Side-chain changes in a minibinder against a bacterial protein tyrosine phosphatase

Target phosphatase: MSTEPKIRILYLCTGNSCRSQMAEAWTNHLKGHLIEARSAGVTPHGLDPGAVKAMAEAGLDISGQSSKDVDTLEHLEFDYVITLCDNAQRACPVFPAKTRVLHLPFDDPPRLAASARTEEEAMMHYRRVRDEIKAFVEKLPEVLTRDE

Starting minibinder, 94 residues: MTREEKAKEGEEILKLAKEDPEKAEELAKELAKHIKSKKELKELKDDLFEAYKKIFPNAGRKFNPETAGGEQFLYHTALWGIHNLLKDLYLENQ

Computed backbone of the complex, before any changes:
Amino acid sequence: MSTEPKIRILYLCTGNSCRSQMAEAWTNHLKGHLIEARSAGVTPHGLDPGAVKAMAEAGLDISGQSSKDVDTLEHLEFDYVITLCDNAQRACPVFPAKTRVLHLPFDDPPRLAASARTEEEAMMHYRRVRDEIKAFVEKLPEVLTRDE
Amino acid sequence: MTREEKAKEGEEILKLAKEDPEKAEELAKELAKHIKSKKELKELKDDLFEAYKKIFPNAGRKFNPETAGGEQFLYHTALWGIHNLLKDLYLENQ
């Protein structure tokens, strides 16, 4: 059996409400034997109920996850920090030199859903981004070390 | 702008989100210039949630995303979307 420590990934959004919560959940669910994932925001403002609903439809209960400030995690060490939007990249705090910071933007589901006229239309945005994040997570960890 | 004035403008933006998204975005850009701190951003979210409760007073005591549907769910989702827009604009203004 492998005794190697898990790869530690921080997913960073601005709000830590939707995309980073989905990414944390998918990573721990699909790759938890290899990766320990956490998430945070630069301006946290709560867990998005649409994200909870979309993940539940896929069989994952994220209702117990929390929206939290990245500054509360400054004592933790990460191998990778993945920023999921442009504002998170710009506002990303300085991490130790050993930490590789990557940028992989995804669309903002509640922003896209704000003009939806039906629940189905609104949820299509959440489901699409949920599934795009899943597809990325399925490529972990190899996609992070490919350039080596 | 006072806190009450920001809340009223935010409520107007939220009502426009479905009917005139371009106008809602224009108003959000102007409102974001008046948000001066993370505290004020949080206060605005809280005030918009109170406005939502005035529109859906019979929605029950708590919003439950697993059982909420239809018009209530759409409005709540728009609230998150508009607040995300305002948050992003606030951050860009810093």

The site on the target includes the loop around T14, the stretch from V42 to K53, N87, and the region from D108 to Y126. The binder lays helix 4 across this surface, with helices 1 to 3 supplying flanking contacts. All structures and outcomes here are computed predictions, and none is a laboratory measurement. Each trial is compared with the parent sequence, meaning the best design up to that point.

Trial 1. E25K reverses a charge in binder helix 2, where the glutamate forms a salt bridge with target R111. Predicted binding is reduced, and the change is dropped. The variant has no reliable bound structure, but repulsion between lysine and arginine is a plausible cause.

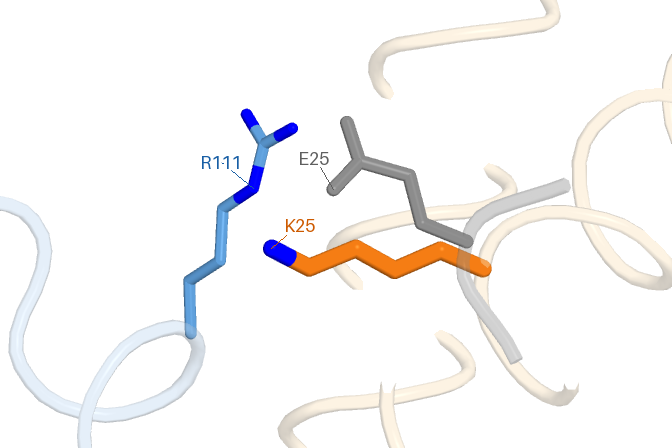
E25K beside target R111, with the old side chain in gray, the new one in orange and the target residue in blue. Only one of the repeated predictions is pictured each time, with dashes for its possible hydrogen bonds; the description keeps to bonds found in a majority of the models.

Trial 2. P65K+D88S replaces a loop proline that grazes target P49 and K53, and a helix 4 aspartate that hydrogen-bonds to target N87 while lying near target D108. The pair reduces predicted binding and is set aside. The binder's placement becomes uncertain, and the effects of the two changes cannot be separated.

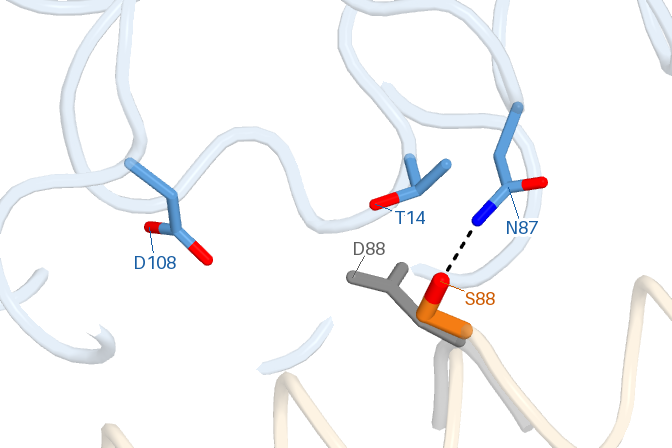
D88S with target T14, N87 and D108.

Trial 3. K38I removes a helix 3 lysine that hydrogen-bonds to the backbone of target V42 and rests against T43. Predicted binding is essentially unchanged, so the parent sequence stands. Isoleucine keeps the T43 contact without the hydrogen bond, suggesting that this bond contributes little.

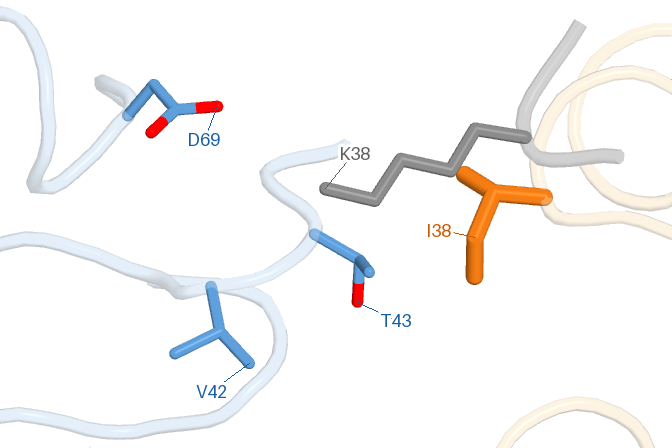
K38I with target V42, T43 and D69.

Trial 4. N84D puts a charge on a helix 4 residue that hydrogen-bonds to target H45 and D108. Predicted binding is improved, and the change is kept. The local contacts do not explain this, since both bonds disappear and the aspartate lies near the like charge of D108. The benefit may arise further along the helix, where binder D88 and E92 gain hydrogen bonds to target T14 and N87, respectively.

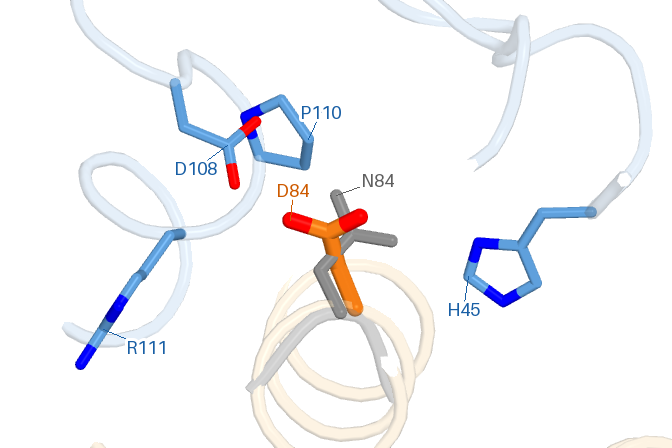
N84D with target H45, D108, P110 and R111.

Trial 5. K38P+K45I+W80Y alters two helix 3 lysines, bonded to the target backbone at V42 and H45, and a helix 4 tryptophan that covers target H45 through P49 and P110 and hydrogen-bonds to D48. Predicted binding is greatly reduced, and none of the changes is kept. No dependable complex emerges. Proline may disturb helix 3, or tyrosine may fit the target loop poorly, but this trial cannot assign the loss.

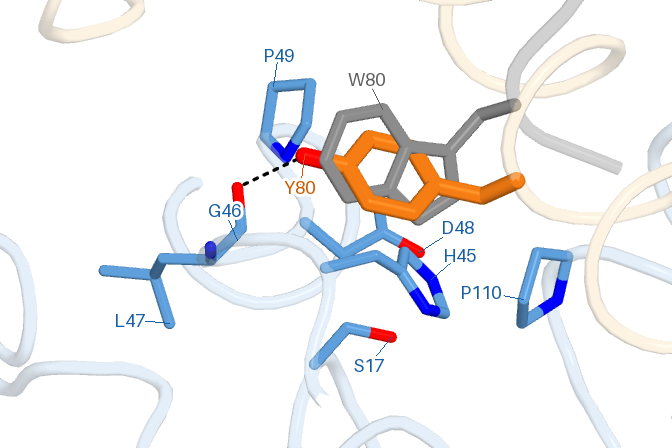
W80Y with target S17, H45 through P49, and P110.

Trial 6. F63Y+G70P+W80H changes a loop phenylalanine lying on target P49, a helix 4 glycine just touching target E119, and the same tryptophan. Together they improve predicted binding and enter the parent sequence. Binder Y63 now also reaches target V52, while H80 hydrogen-bonds to target H45 and retains contact with G46, D48 and P110. Binder P70 still makes little contact. Binder F73 and T77 gain packing, so helix 4 may be better seated, though no single change can be credited. The salt bridge from binder E25 is lost, which suggests that it is dispensable.

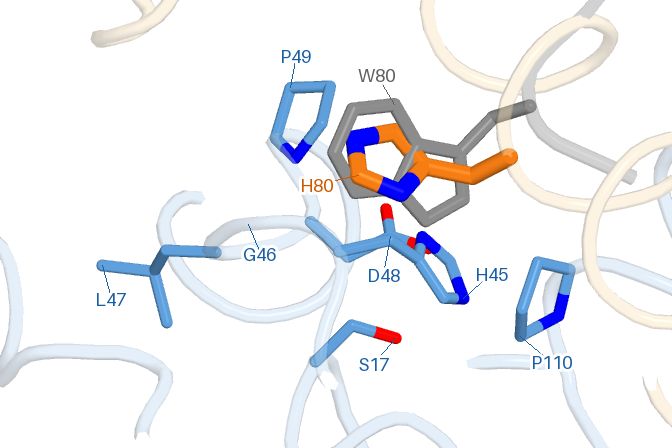
W80H with target S17, H45 through P49, and P110.

Trial 7. H83I exchanges a helix 4 histidine, resting against target H45, for a branched hydrocarbon. Predicted binding is improved, and isoleucine is carried forward. It meets the same target ring, while binder K87 gains hydrogen bonds to target T43. A nonpolar side chain may cover H45 more comfortably, as it has no polar atoms to withdraw from water.

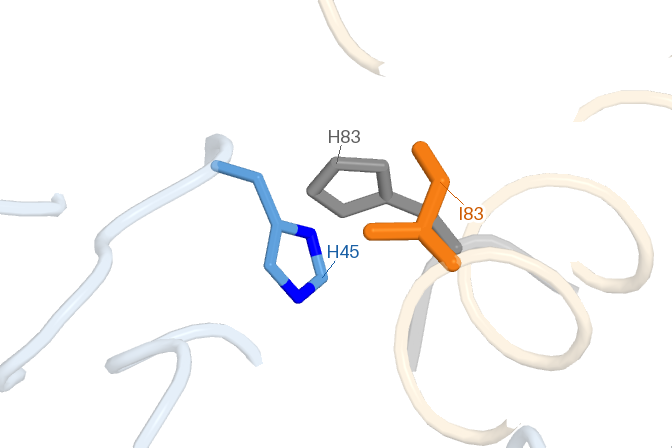
H83I beside target H45.

Trial 8. F73I+T77L alters neighboring turns of helix 4. The phenylalanine spans target P49, G50, K53, E119 and M123, and the threonine meets target P49 and Y126. A large reduction in predicted binding follows, and both changes are dropped. Without a trustworthy bound structure, the cause is conjecture: isoleucine may lack the ring's reach, or leucine may crowd the threonine's space.

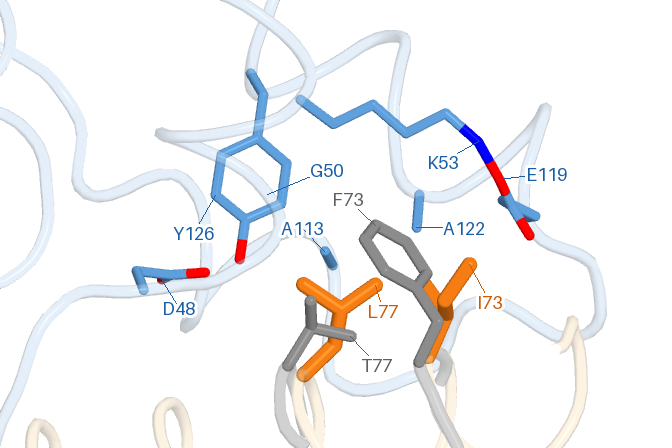
F73I+T77L overlaid on the parent sequence's pose, with target G50, K53, E119 and Y126 among the residues drawn.

Trial 9. H80Y replaces the binder histidine that hydrogen-bonds to target H45 and contacts G46, D48 and P110. Predicted binding is sharply reduced, so histidine stays. Tyrosine touches target S17 and all of H45 through P49, but loses the hydrogen bond and the P110 contact, and helix 1 loses packing against target A114 and S115. Size alone is an unlikely cause, because the larger tryptophan was accommodated. The shape of tyrosine and the position of its hydroxyl probably suit this site poorly.

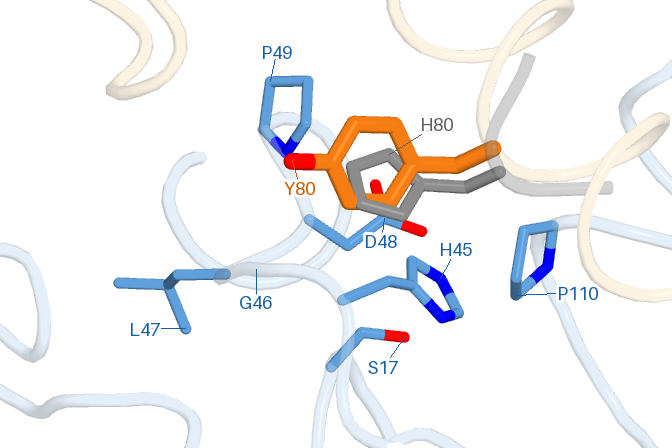
H80Y with target S17, H45 through P49, and P110.

Trial 10. G81P substitutes a glycine in the middle of helix 4 that lightly brushes target P110 and R111. Predicted binding is greatly reduced, and glycine is retained. The variant cannot be placed reliably on the target. Proline lacks the backbone hydrogen bond donor that a helix needs, so it may distort the main binding surface.

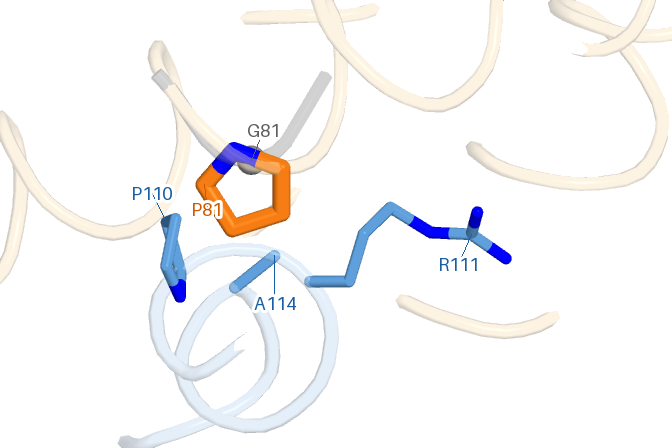
G81P overlaid on the parent sequence's pose, with target P110, R111 and A114.

Trial 11. D88L removes a binder aspartate that now forms a salt bridge with target R111 as well as a hydrogen bond to target N87. The change strongly reduces predicted binding and is discarded. No well-defined complex is obtained, but leucine can make neither polar interaction. A need for the carboxylate would also fit the loss with serine in trial 2.

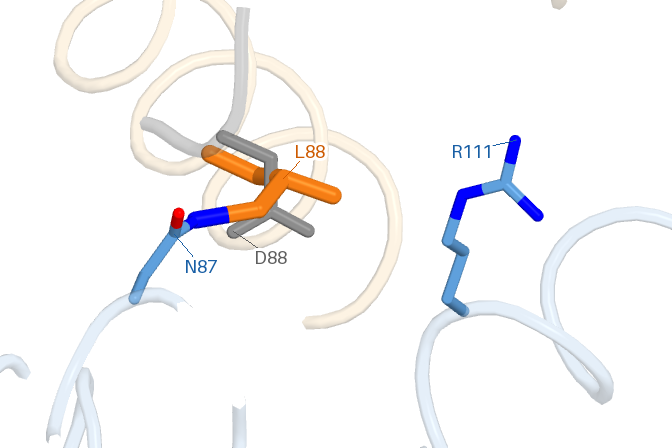
D88L with target N87 and R111.

Trial 12. E19F+I83A replaces a helix 1 glutamate paired with target R117 and the isoleucine lying on target H45. Predicted binding is much reduced, leaving the parent sequence in place. Phenylalanine only skims R117, while alanine still touches H45 with a smaller side chain. The lost salt bridge, the thinner packing or both may be responsible.

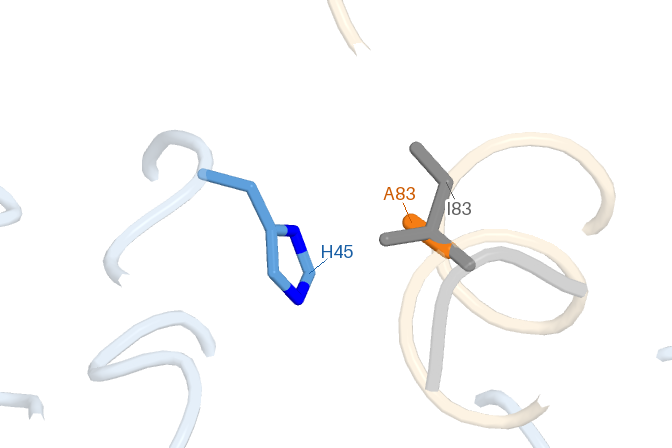
I83A beside target H45.

Trial 13. K45I+K87I exchanges two binder lysines. The first rests on target H45, and the second contacts target T14 and hydrogen-bonds to T43 and H45. Predicted binding is improved, and both changes are adopted. Binder I45 hardly reaches the target, I87 simply lies against target T43, and binder K38 regains its bond to the target V42 backbone. These contacts do not readily explain the gain. One possibility is that the lysines cost more to remove from water than their interactions repay.

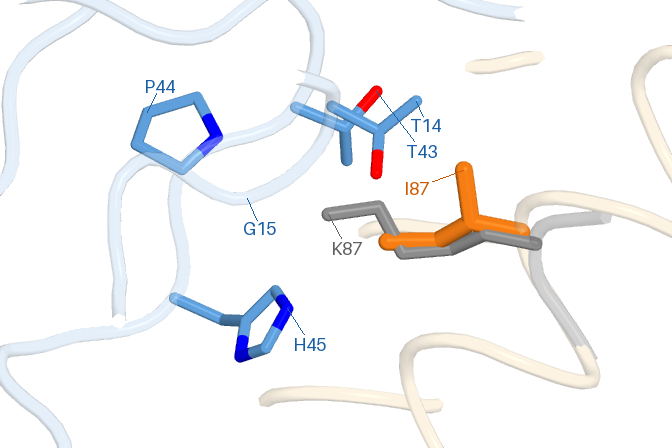
K87I with target T14, G15, T43, P44 and H45.

Trial 14. L85D+I87H makes two helix 4 positions polar, where leucine leans on target R111 and isoleucine on target T43. Predicted binding stays about the same, and neither change is kept. Aspartate adds a salt bridge to R111, and histidine hydrogen-bonds to T43 and touches target T14. The new bonds may only offset the cost of partly burying polar groups, or the two changes may cancel.

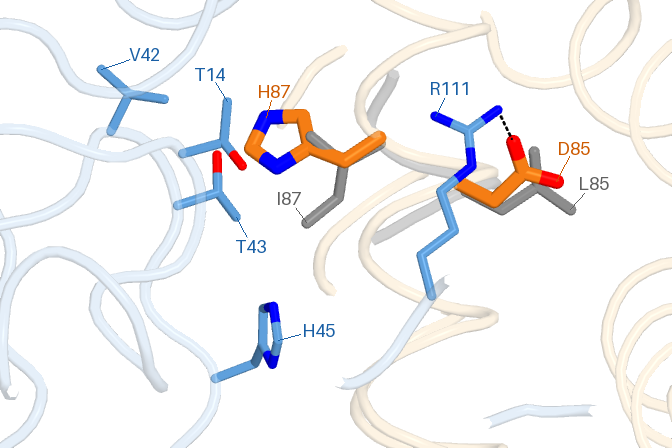
L85D+I87H with target T14, V42, T43, H45 and R111.

Trial 15. H80E puts an acid in place of the binder histidine bonded to target H45 and nestled against G46, D48 and P110. With predicted binding about unchanged, histidine remains. Glutamate preserves the H45 hydrogen bond and the P110 contact, despite approaching the negative charge of D48. These shared interactions, both absent with tyrosine, appear to matter more than having a ring.

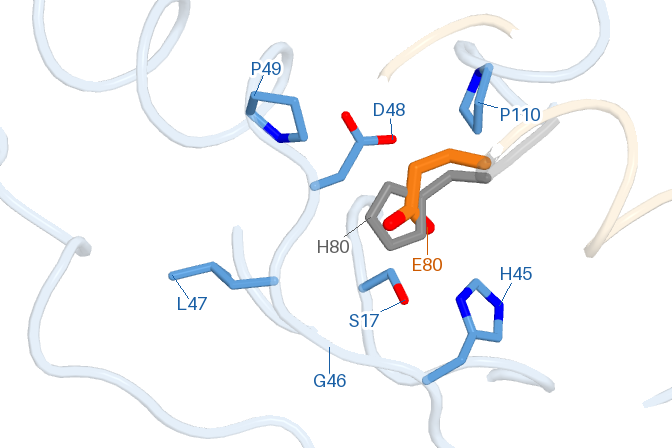
H80E with target S17, H45 through P49, and P110.

Trial 16. H80V+G81V replaces that same histidine and the adjacent glycine, which lies at the edge of contact with target P110 and R111. Predicted binding is greatly reduced, and the pair is dropped. Binder V80 touches target H45 and P110 without a hydrogen bond, and V81 meets target P110 and A114. Binder A17 and A78 lose contact with A114. The missing bond, added bulk at position 81 and valine's low helix propensity could each contribute.

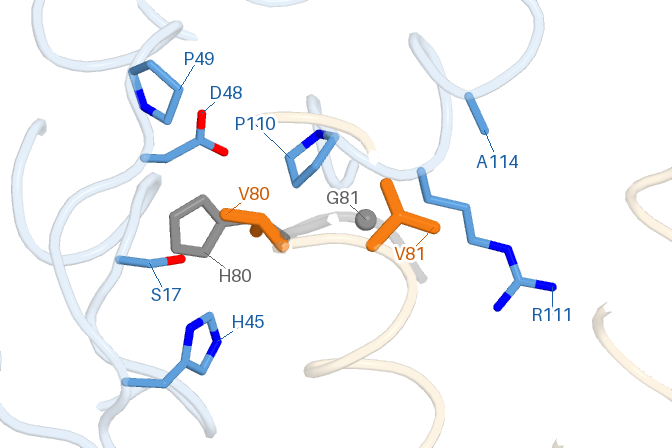
H80V+G81V with target residues including H45, D48, P110, R111 and A114.

Trial 17. A17Q lengthens a helix 1 alanine that sits against target A114. Predicted binding is effectively unchanged, and alanine stays. Glutamine reaches target S115 as well as A114, but extra contact on this flank seems to add little.

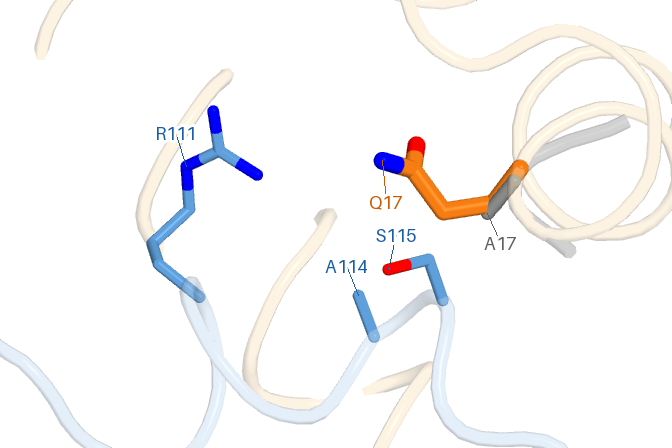
A17Q with target R111, A114 and S115.

The best design overall is the one from trial 13, which carries K45I+F63Y+G70P+W80H+H83I+N84D+K87I. Its predicted binding is greatly improved over the starting design, and its interface is modelled with confidence.

Final sequence: MTREEKAKEGEEILKLAKEDPEKAEELAKELAKHIKSKKELKELIDDLFEAYKKIFPNAGRKYNPETAGPEQFLYHTALHGIIDLLIDLYLENQ

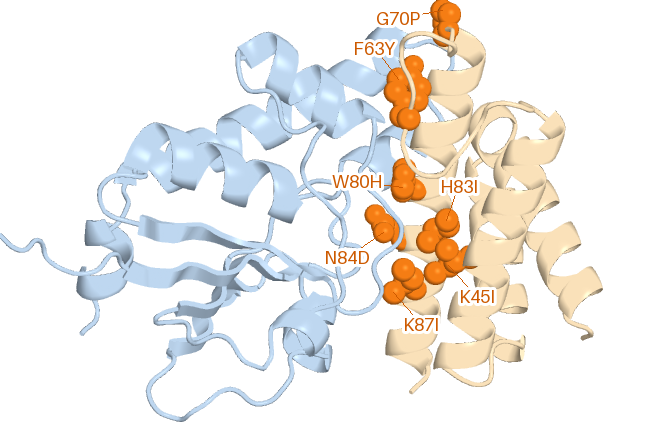
The final complex, with the target in pale blue, the binder in pale orange and the side chains that differ from the start as orange spheres.

Against this target, the predictions favor an unbroken helix 4 that combines nonpolar packing with a few well-placed polar groups. At one end, aromatic F73 and compact T77 of the binder bridge target P49 and the helix bearing M123 and Y126, although they were tested only together. In the middle, binder position 80 is suited by histidine or glutamate hydrogen-bonding to target H45, position 81 by glycine, and position 83 by isoleucine against the H45 ring. Further along, aspartates are favored at binder positions 84 and 88, both beside target R111, with D88 also bonding to target N87.

Support for the flanks comes from combined changes and is less certain. It favors binder Y63 on target P49, proline at binder position 70, binder E19 opposite target R117, and isoleucine over lysine at binder positions 45 and 87. Binder positions 17, 38 and 85 show some tolerance for substitution.

The predictions disfavor a binder with lysine at 25, tyrosine at 80, proline at 81 or leucine at 88, as well as the pairs F73I+T77L, E19F+I83A and H80V+G81V. Added contacts alone are a poor guide, since several variants gain them with no improvement in predicted binding.